# Reshaping a minibinder against a bacterial hydrolase

The target is L-2-amino-thiazoline-4-carboxylic acid hydrolase from Alphaproteobacteria, possibly just one domain of it: MSEQRRIPIIEQRRIEANVLASVYQELKARRGEGEARSVIGDAVTRAAIRQGESFAGELDHPADFADFSAILPNWTAGGALEMTVLEAGPETLSFNVTRCRYAEMYRAMGLGDIGDLLSCNRDGAFCEGFNPKMKLRRTQTIMSGASHCDFRYSMEDEAAQ

The starting binder has 80 residues: QEDDDDDDEDDELDEEIEELAEKFKDILKNFPDDEIGIFFWELYKKMDEYADDDFDLEAIKEAMQLLIEVLDKIVEDDHQ

In silico complex, binder last:
């Protein structure tokens, strides 16, 4: 048994989804859908930033795309994401996710309408914790019905406009 | 030997989970509505069952942290 082993992220998301589904329904019933989505979304976003900070804290240098690529297996383990790398270098990282078992899992749980809050919205937030200069541009997701997620990362200067 | 036959990693996670549980209970004092308090208490008990299994305690800790973030946001919204 590995002492530093993290469980696959998809399993973590399943546990979180089971708990948060109940919270979402209760908040929706008592406070309305808008507030329920805002509360869940904000909590998950803050957790994603913390997770990014946690991974960065294991490094003795500012995180770069080689470091980011080294941790991707935490998300892709067991085929949870199938992806095609388009470009990988020190200033850019581009890939498409062509199958997302997170989306399949949420839909099977009846949670398709909040899968974006539970997973997709984490991706940009993670970068804020991991290296604030890493910027994610993504225009579509499998969660929202597209054929693929178009992940386009870039490394930006501190004065990015 | 005097030390507990310890898995120090698990002992520290158990203490972190207990600390989060205390924060959780403390925040619940802000919910005088019995329905909300009961609901979140039931969620806490469900998570405690996971902690008794051969499941990764780190996953339980992160789920509890998420619940605390949710409760904090609700309290913030109620003060607005």
């Amino acid at each position: 048994m590995s002492e530093q082993r993290r469980i696959p992220i998809i399993e973590q998301r399943r546990i979180e989804a089971n708990v948060l589904a109940s919270v979402y329904q209760e908040l929706k019933a008592r406070r309305g859908e808008g507030e329920a989505r805002s509360v869940i979304g904000d909590a998950v976003t803050r957790a994603a930033i913390r997770q990014g900070e946690s991974f960065a804290g294991e490094l003795d240098h500012p995180a770069d795309f080689a470091d980011f690529s080294a941790i991707l297996p935490n998300w892709t383990a067991g085929g949870a994401l199938e992806m095609t790398v388009l470009e990988a270098g020190p200033e850019t990282l581009s890939f498409n996710v062509t199958r997302c078992r997170y989306a399949e899992m949420y839909r099977a749980m009846g949670l398709g309408d909040i899968g974006d809050l539970l997973s997709c919205n984490r991706d940009g937030a993670f970068c804020e914790g991991f290296n604030p200069k890493m910027k994610l541009r993504r225009t579509q997701t499998i969660m929202s019905g597209a054929s693929h997620c178009d992940f386009r990362y870039s490394m930006e200067d501190e004065a990015a406009q | 030997q005097e030390d507990d036959d310890d898995d120090d990693e698990d002992d520290e996670l158990d203490e972190e989970i207990e600390e989060l549980a205390e924060k959780f209970k403390d925040i619940l004092k802000n919910f005088p509505d019995d329905e909300i308090g009961i609901f979140f208490w039931e969620l806490y008990k469900k998570m405690d069952e996971y902690a008794d299994d051969d499941f990764d305690l780190e996953a339980i800790k992160e789920a509890m942290q998420l619940l605390i973030e949710v409760l904090d946001k609700i309290v913030e919204d109620d003060h607005q």

The site is mostly helical. Target residues I15, V19, V23, L27, V39 and A43 offer nonpolar surface, bordered by charged residues such as E26, R30, R31 and R50. The binder meets it with helices 2 and 3 and the loop between them. All structures and outcomes here come from computational prediction, not measurement.

## Along helix 3

Trial 1 makes A59→E + Q65→E. Binder A59 rests on target I7, with a backbone hydrogen bond to Q12, while binder Q65 grazes target R50. The variant is predicted to be a far worse binder than the starting design. No reliable pose emerges. A charge may fit poorly near I7, but the swaps cannot be judged separately.

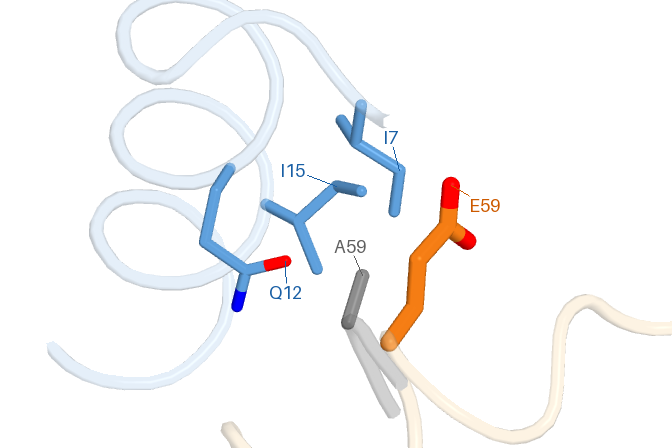
A59→E is shown near target I7, Q12 and I15, with the old side chain gray, the new one orange and target residues blue. Each close-up shows one of several predicted models, with close polar atoms joined by dashes; the description keeps to bonds found in a majority of the models.

Trial 2 makes L43→T + L66→Y + I74→E. Binder L43 touches target V19, L66 sits against target E16, A43, V44 and A47, and I74 meets target L27 and V39. These swaps sharply decrease predicted affinity. The binding mode becomes uncertain, plausibly because polar groups enter several greasy contacts at once.

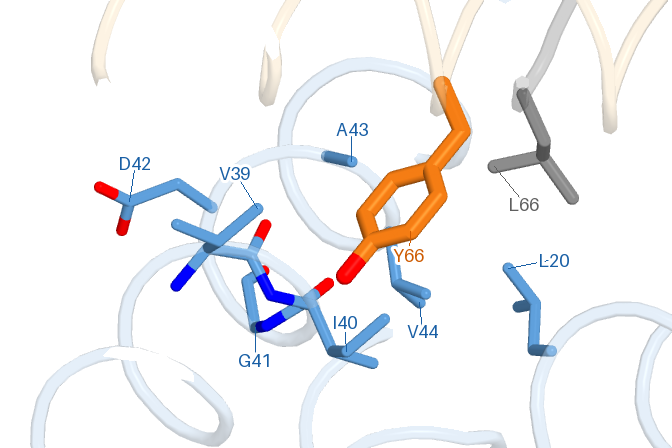
L66→Y is laid onto the earlier pose, near target L20 and V39 through V44.

Trial 3 makes V70→I, where the valine touches target V39. This variant is expected to bind much better, and it becomes the current lead. Isoleucine keeps V39 and also reaches target I40 and A43. Its extra carbon probably fills spare room while preserving valine's branched, nonpolar character.

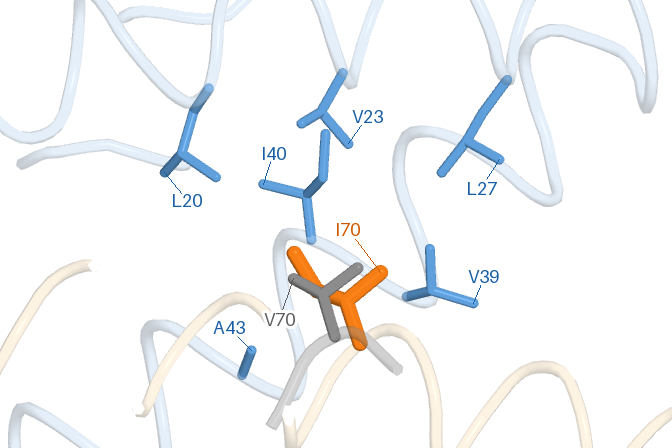
V70→I is shown among target L20, V23, L27, V39, I40 and A43.

## Around target V19 and V23

Trial 4 makes L43→V, at a leucine lying against target V19. The modelled interface is far worse than that of the current lead. Valine only brushes target V19 and V23, so it seems too short to pack across the gap.

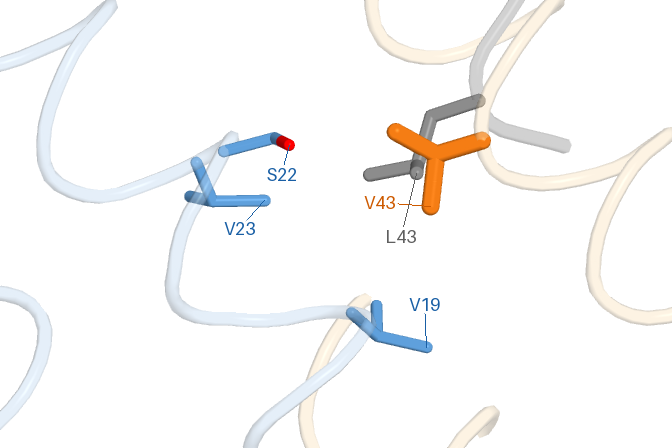
L43→V is shown beside target V19, S22 and V23.

Trial 5 makes E35→R + A63→P + I74→A. Binder E35 forms a salt bridge with target R30, A63 skims target V19, and I74 touches target L27. The prediction is a far worse binder, with no dependable pose. Each swap is suspect: arginine reverses a paired charge, proline disrupts helices, and alanine gives up nonpolar bulk.

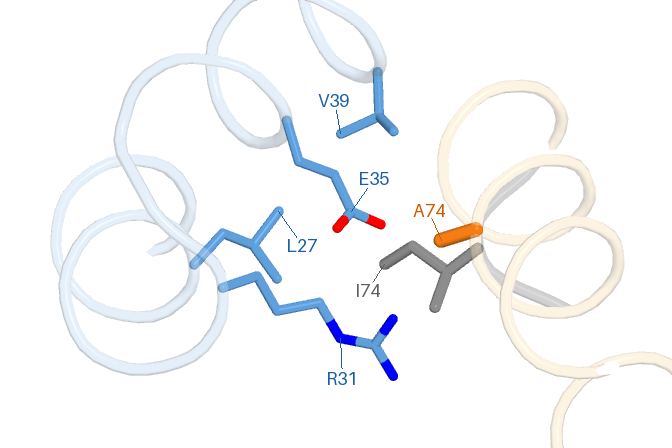
I74→A is laid onto the earlier pose, near target L27, R31, E35 and V39.

Trial 6 makes L67→M, at another leucine contacting target V19. The swap greatly lowers computed affinity. Methionine still touches V19, and binder E35 now lies near the like charge of target E26. These contacts do not clearly explain so large a loss.

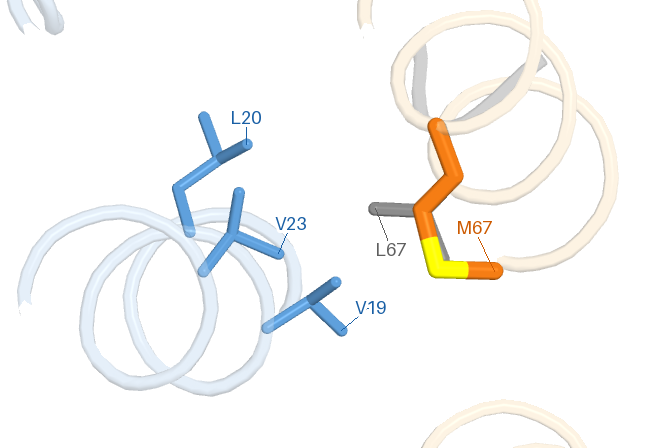
L67→M is shown beside target V19, L20 and V23.

Trial 7 makes E35→R + F39→W + E69→D. Binder E35 and E69 pair with target R30 and R50 respectively, and F39 lies across target S22, V23 and E26. The variant is expected to bind worse than the current lead. The new arginine pairs with target E26, the aspartate keeps R50, and the tryptophan covers target V19, S22 and V23. Binder Y50 gains target I15, but binder F40 and M47 lose target V23 and V19, and binder D33 nears the like-charged E26. The larger ring may displace its neighbors, though this trial does not isolate it.

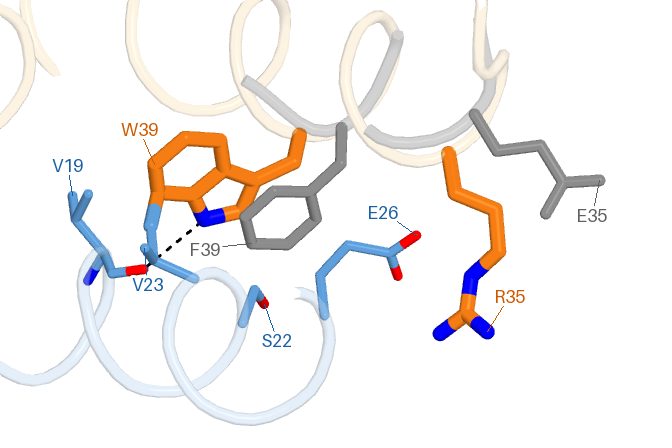
F39→W + E35→R is shown near target V19, S22, V23 and E26, with the old binder laid onto the new pose.

## The middle of helix 3

Trial 8 makes L66→M + E69→D. In the current lead, L66 contacts target E16, A43 and V44, and E69 pairs with target R50. The modelled interface improves, and both swaps join V70→I in the current lead. Methionine adds target L20 and A47, while aspartate keeps the R50 bridge and settles against target A43 and R46. Elsewhere, binder K73 loses its bridge to target D42, and binder D78 approaches the like charge of target E35. A flexible, unbranched chain may suit the hollow around position 66, but the credit belongs to the pair.

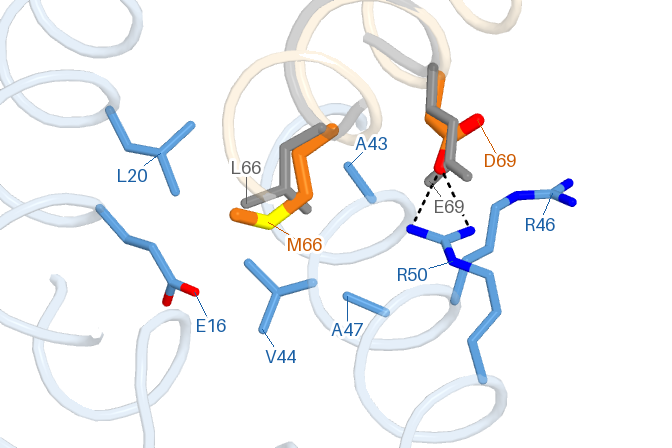
L66→M + E69→D is shown among target E16, L20, A43, V44, R46, A47 and R50.

## Helix 2 and the edges of the site

Trial 9 makes F39→I + F55→W + D78→Y. Binder F39 covers target S22, V23 and E26, F55 touches target I7, and D78 bridges to target R31 while near target E35. This is predicted to be a far worse binder than the current lead. It has no trustworthy pose, and losing either the flat ring or the salt bridge could contribute.

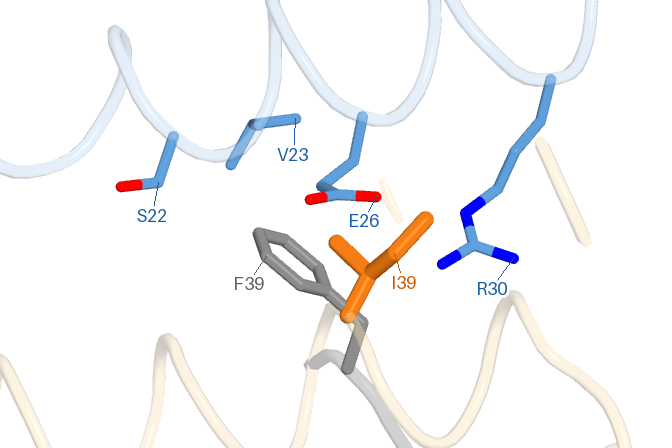
F39→I is shown near target S22, V23, E26 and R30.

Trial 10 makes F39→N + A59→V + K73→M. Besides the same phenylalanine, this replaces an alanine on target Q12 and I15 and a lysine on target V39 and D42. Predicted affinity falls steeply, and the binder's placement is unresolved. Asparagine is probably a poor cover for target V23, though the other swaps may also matter.

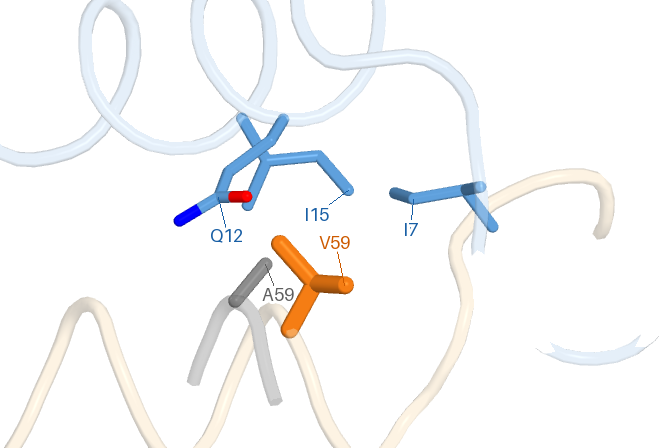
A59→V is shown near target I7, Q12 and I15.

Trial 11 makes F31→L + Q65→K. Binder F31 has no lasting target contact, and Q65 just reaches target R50. The variant is expected to bind worse. The leucine stays off the target, while the lysine presses against R50, positive beside positive. That repulsion may outweigh gains elsewhere, including a bridge from binder D69 to target R46. Position 31 could also act through the binder's own fold.

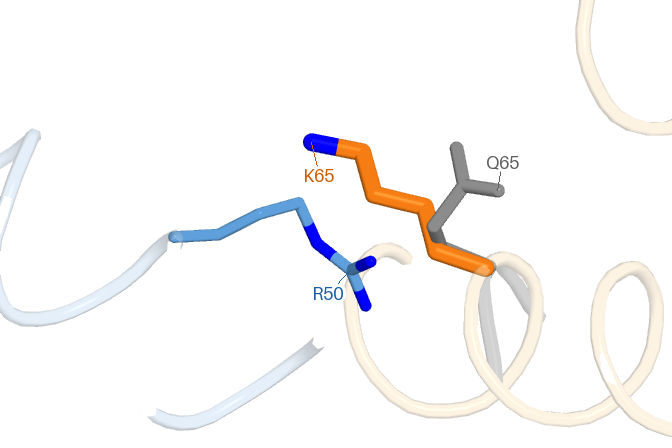
Q65→K is shown beside target R50.

Trial 12 makes F39→G + D56→F + D77→N. Binder F39 rests on target S22, V23 and E26, D56 touches target I15, and D77 sits near the like-charged target E35. The modelled interface is far worse. The new phenylalanine reaches target I7 and I15, and the asparagine hydrogen-bonds to target E35, but glycine holds no steady contact. Removing the ring, and loosening helix 2 with glycine, likely costs more than those contacts return.

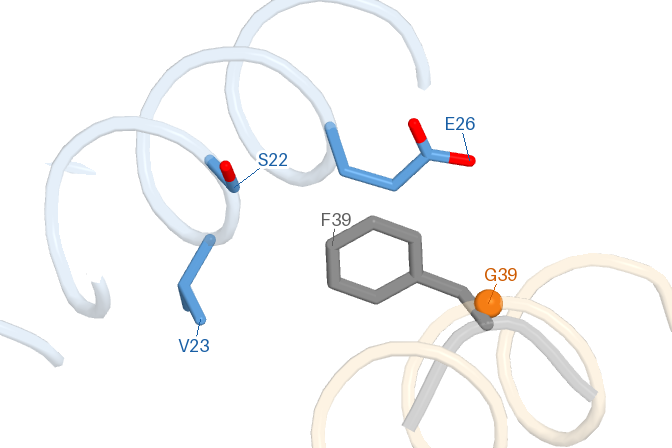
F39→G is shown beside target S22, V23 and E26.

Trial 13 makes F40→L + E62→N + M66→R. Binder F40 touches target V23, E62 grazes target Q12, E16 and A47, and M66 nestles among target E16, L20, A43, V44 and A47. The prediction is a much worse binder, with no convincing pose. Putting arginine into a largely nonpolar hollow is one plausible cause.

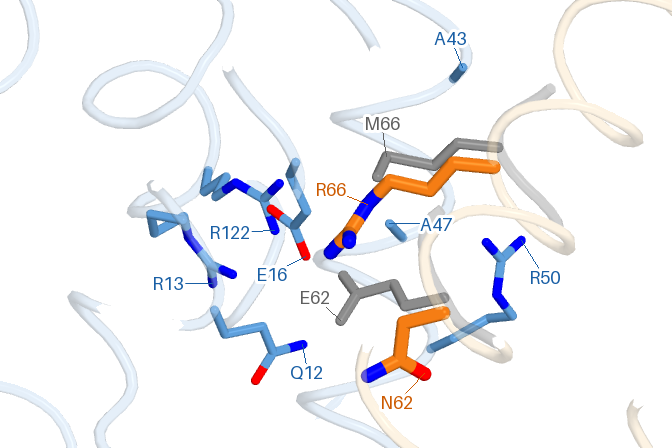
M66→R + E62→N is laid onto the earlier pose, near target Q12, R13, E16, A43, A47, R50 and R122.

## Helix 1 and the start of helix 3

Trial 14 makes D6→E, at a helix 1 position with no steady target contact. Predicted affinity is essentially unchanged, and the current lead stays. Glutamate keeps the charge and also stays clear of the target, which probably explains the indifference.

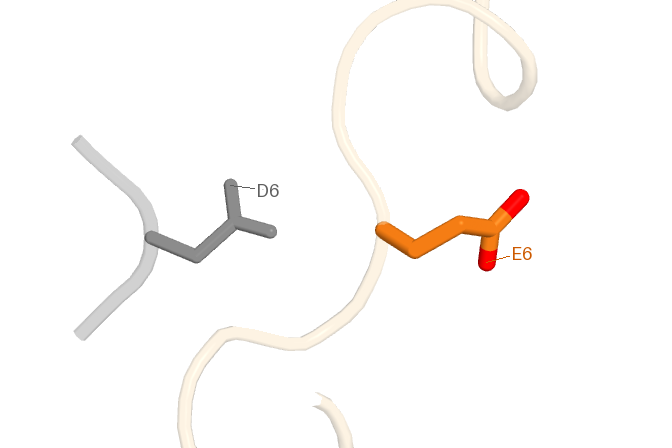
D6→E is shown with the old binder laid onto the new pose and no target residue close enough to draw.

Trial 15 makes D5→E + G37→A + A59→T. Binder D5 and G37 make no consistent target contact, while A59 touches target Q12 and I15. The variant is expected to bind better and becomes the current lead. Threonine keeps those contacts, adds target E16 and hydrogen-bonds to target R6, while binder D56 shifts from target I15 to I7. The other new residues remain off the target. Threonine's hydroxyl may be the useful feature, but alanine could also help by stabilizing helix 2.

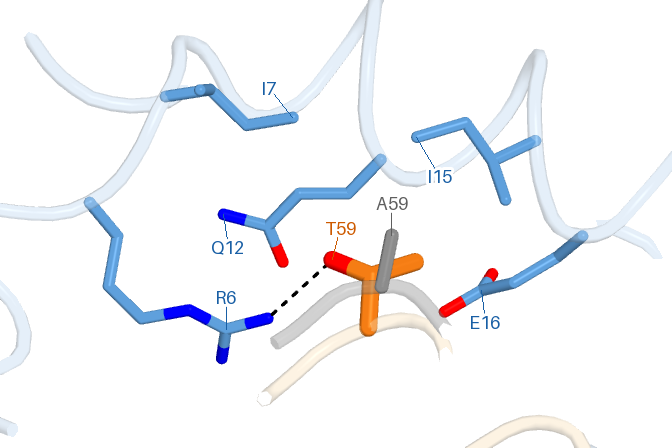
A59→T is shown among target R6, I7, Q12, I15 and E16.

## What this target wants

The best design carries D5→E + G37→A + A59→T + L66→M + E69→D + V70→I. It has a confidently modelled interface and is predicted to bind far better than the starting design.

Its sequence is: QEDDEDDDEDDELDEEIEELAEKFKDILKNFPDDEIAIFFWELYKKMDEYADDDFDLETIKEAMQMLIDILDKIVEDDHQ

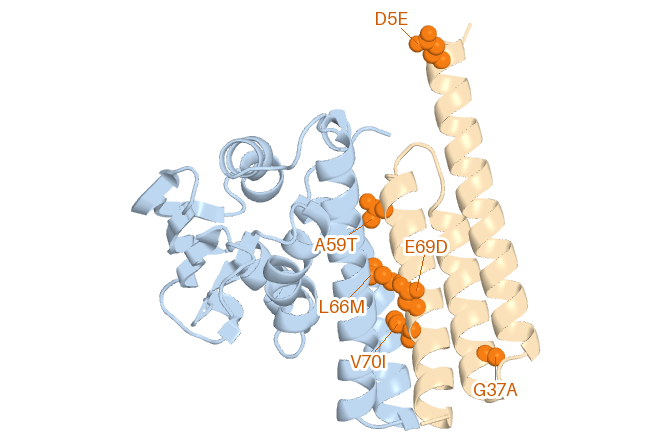
The final complex shows the target in pale blue and the binder in pale orange, with side chains that differ from the start as orange spheres.

The predictions favor a closely fitted nonpolar center. Single swaps give the clearest evidence: isoleucine at binder position 70 against target V39, I40 and A43, and leucines at 43 and 67 against target V19. Combined swaps support methionine at 66, phenylalanines at 39 and 40 over target V23, and isoleucine at 74 on target L27. Every variant replacing F39 fares worse, though each carries other changes.

At the rim, the predictions favor acidic binder residues facing target arginines: E35 with R30, D69 with R50, and D78 with R31. Threonine at 59 offers a small hydrogen-bonding partner for target R6. The modelled results argue against shortening the central side chains, placing charges among them, or setting a positive residue beside target R50. Even a mild-looking swap such as L67→M can carry a large predicted cost.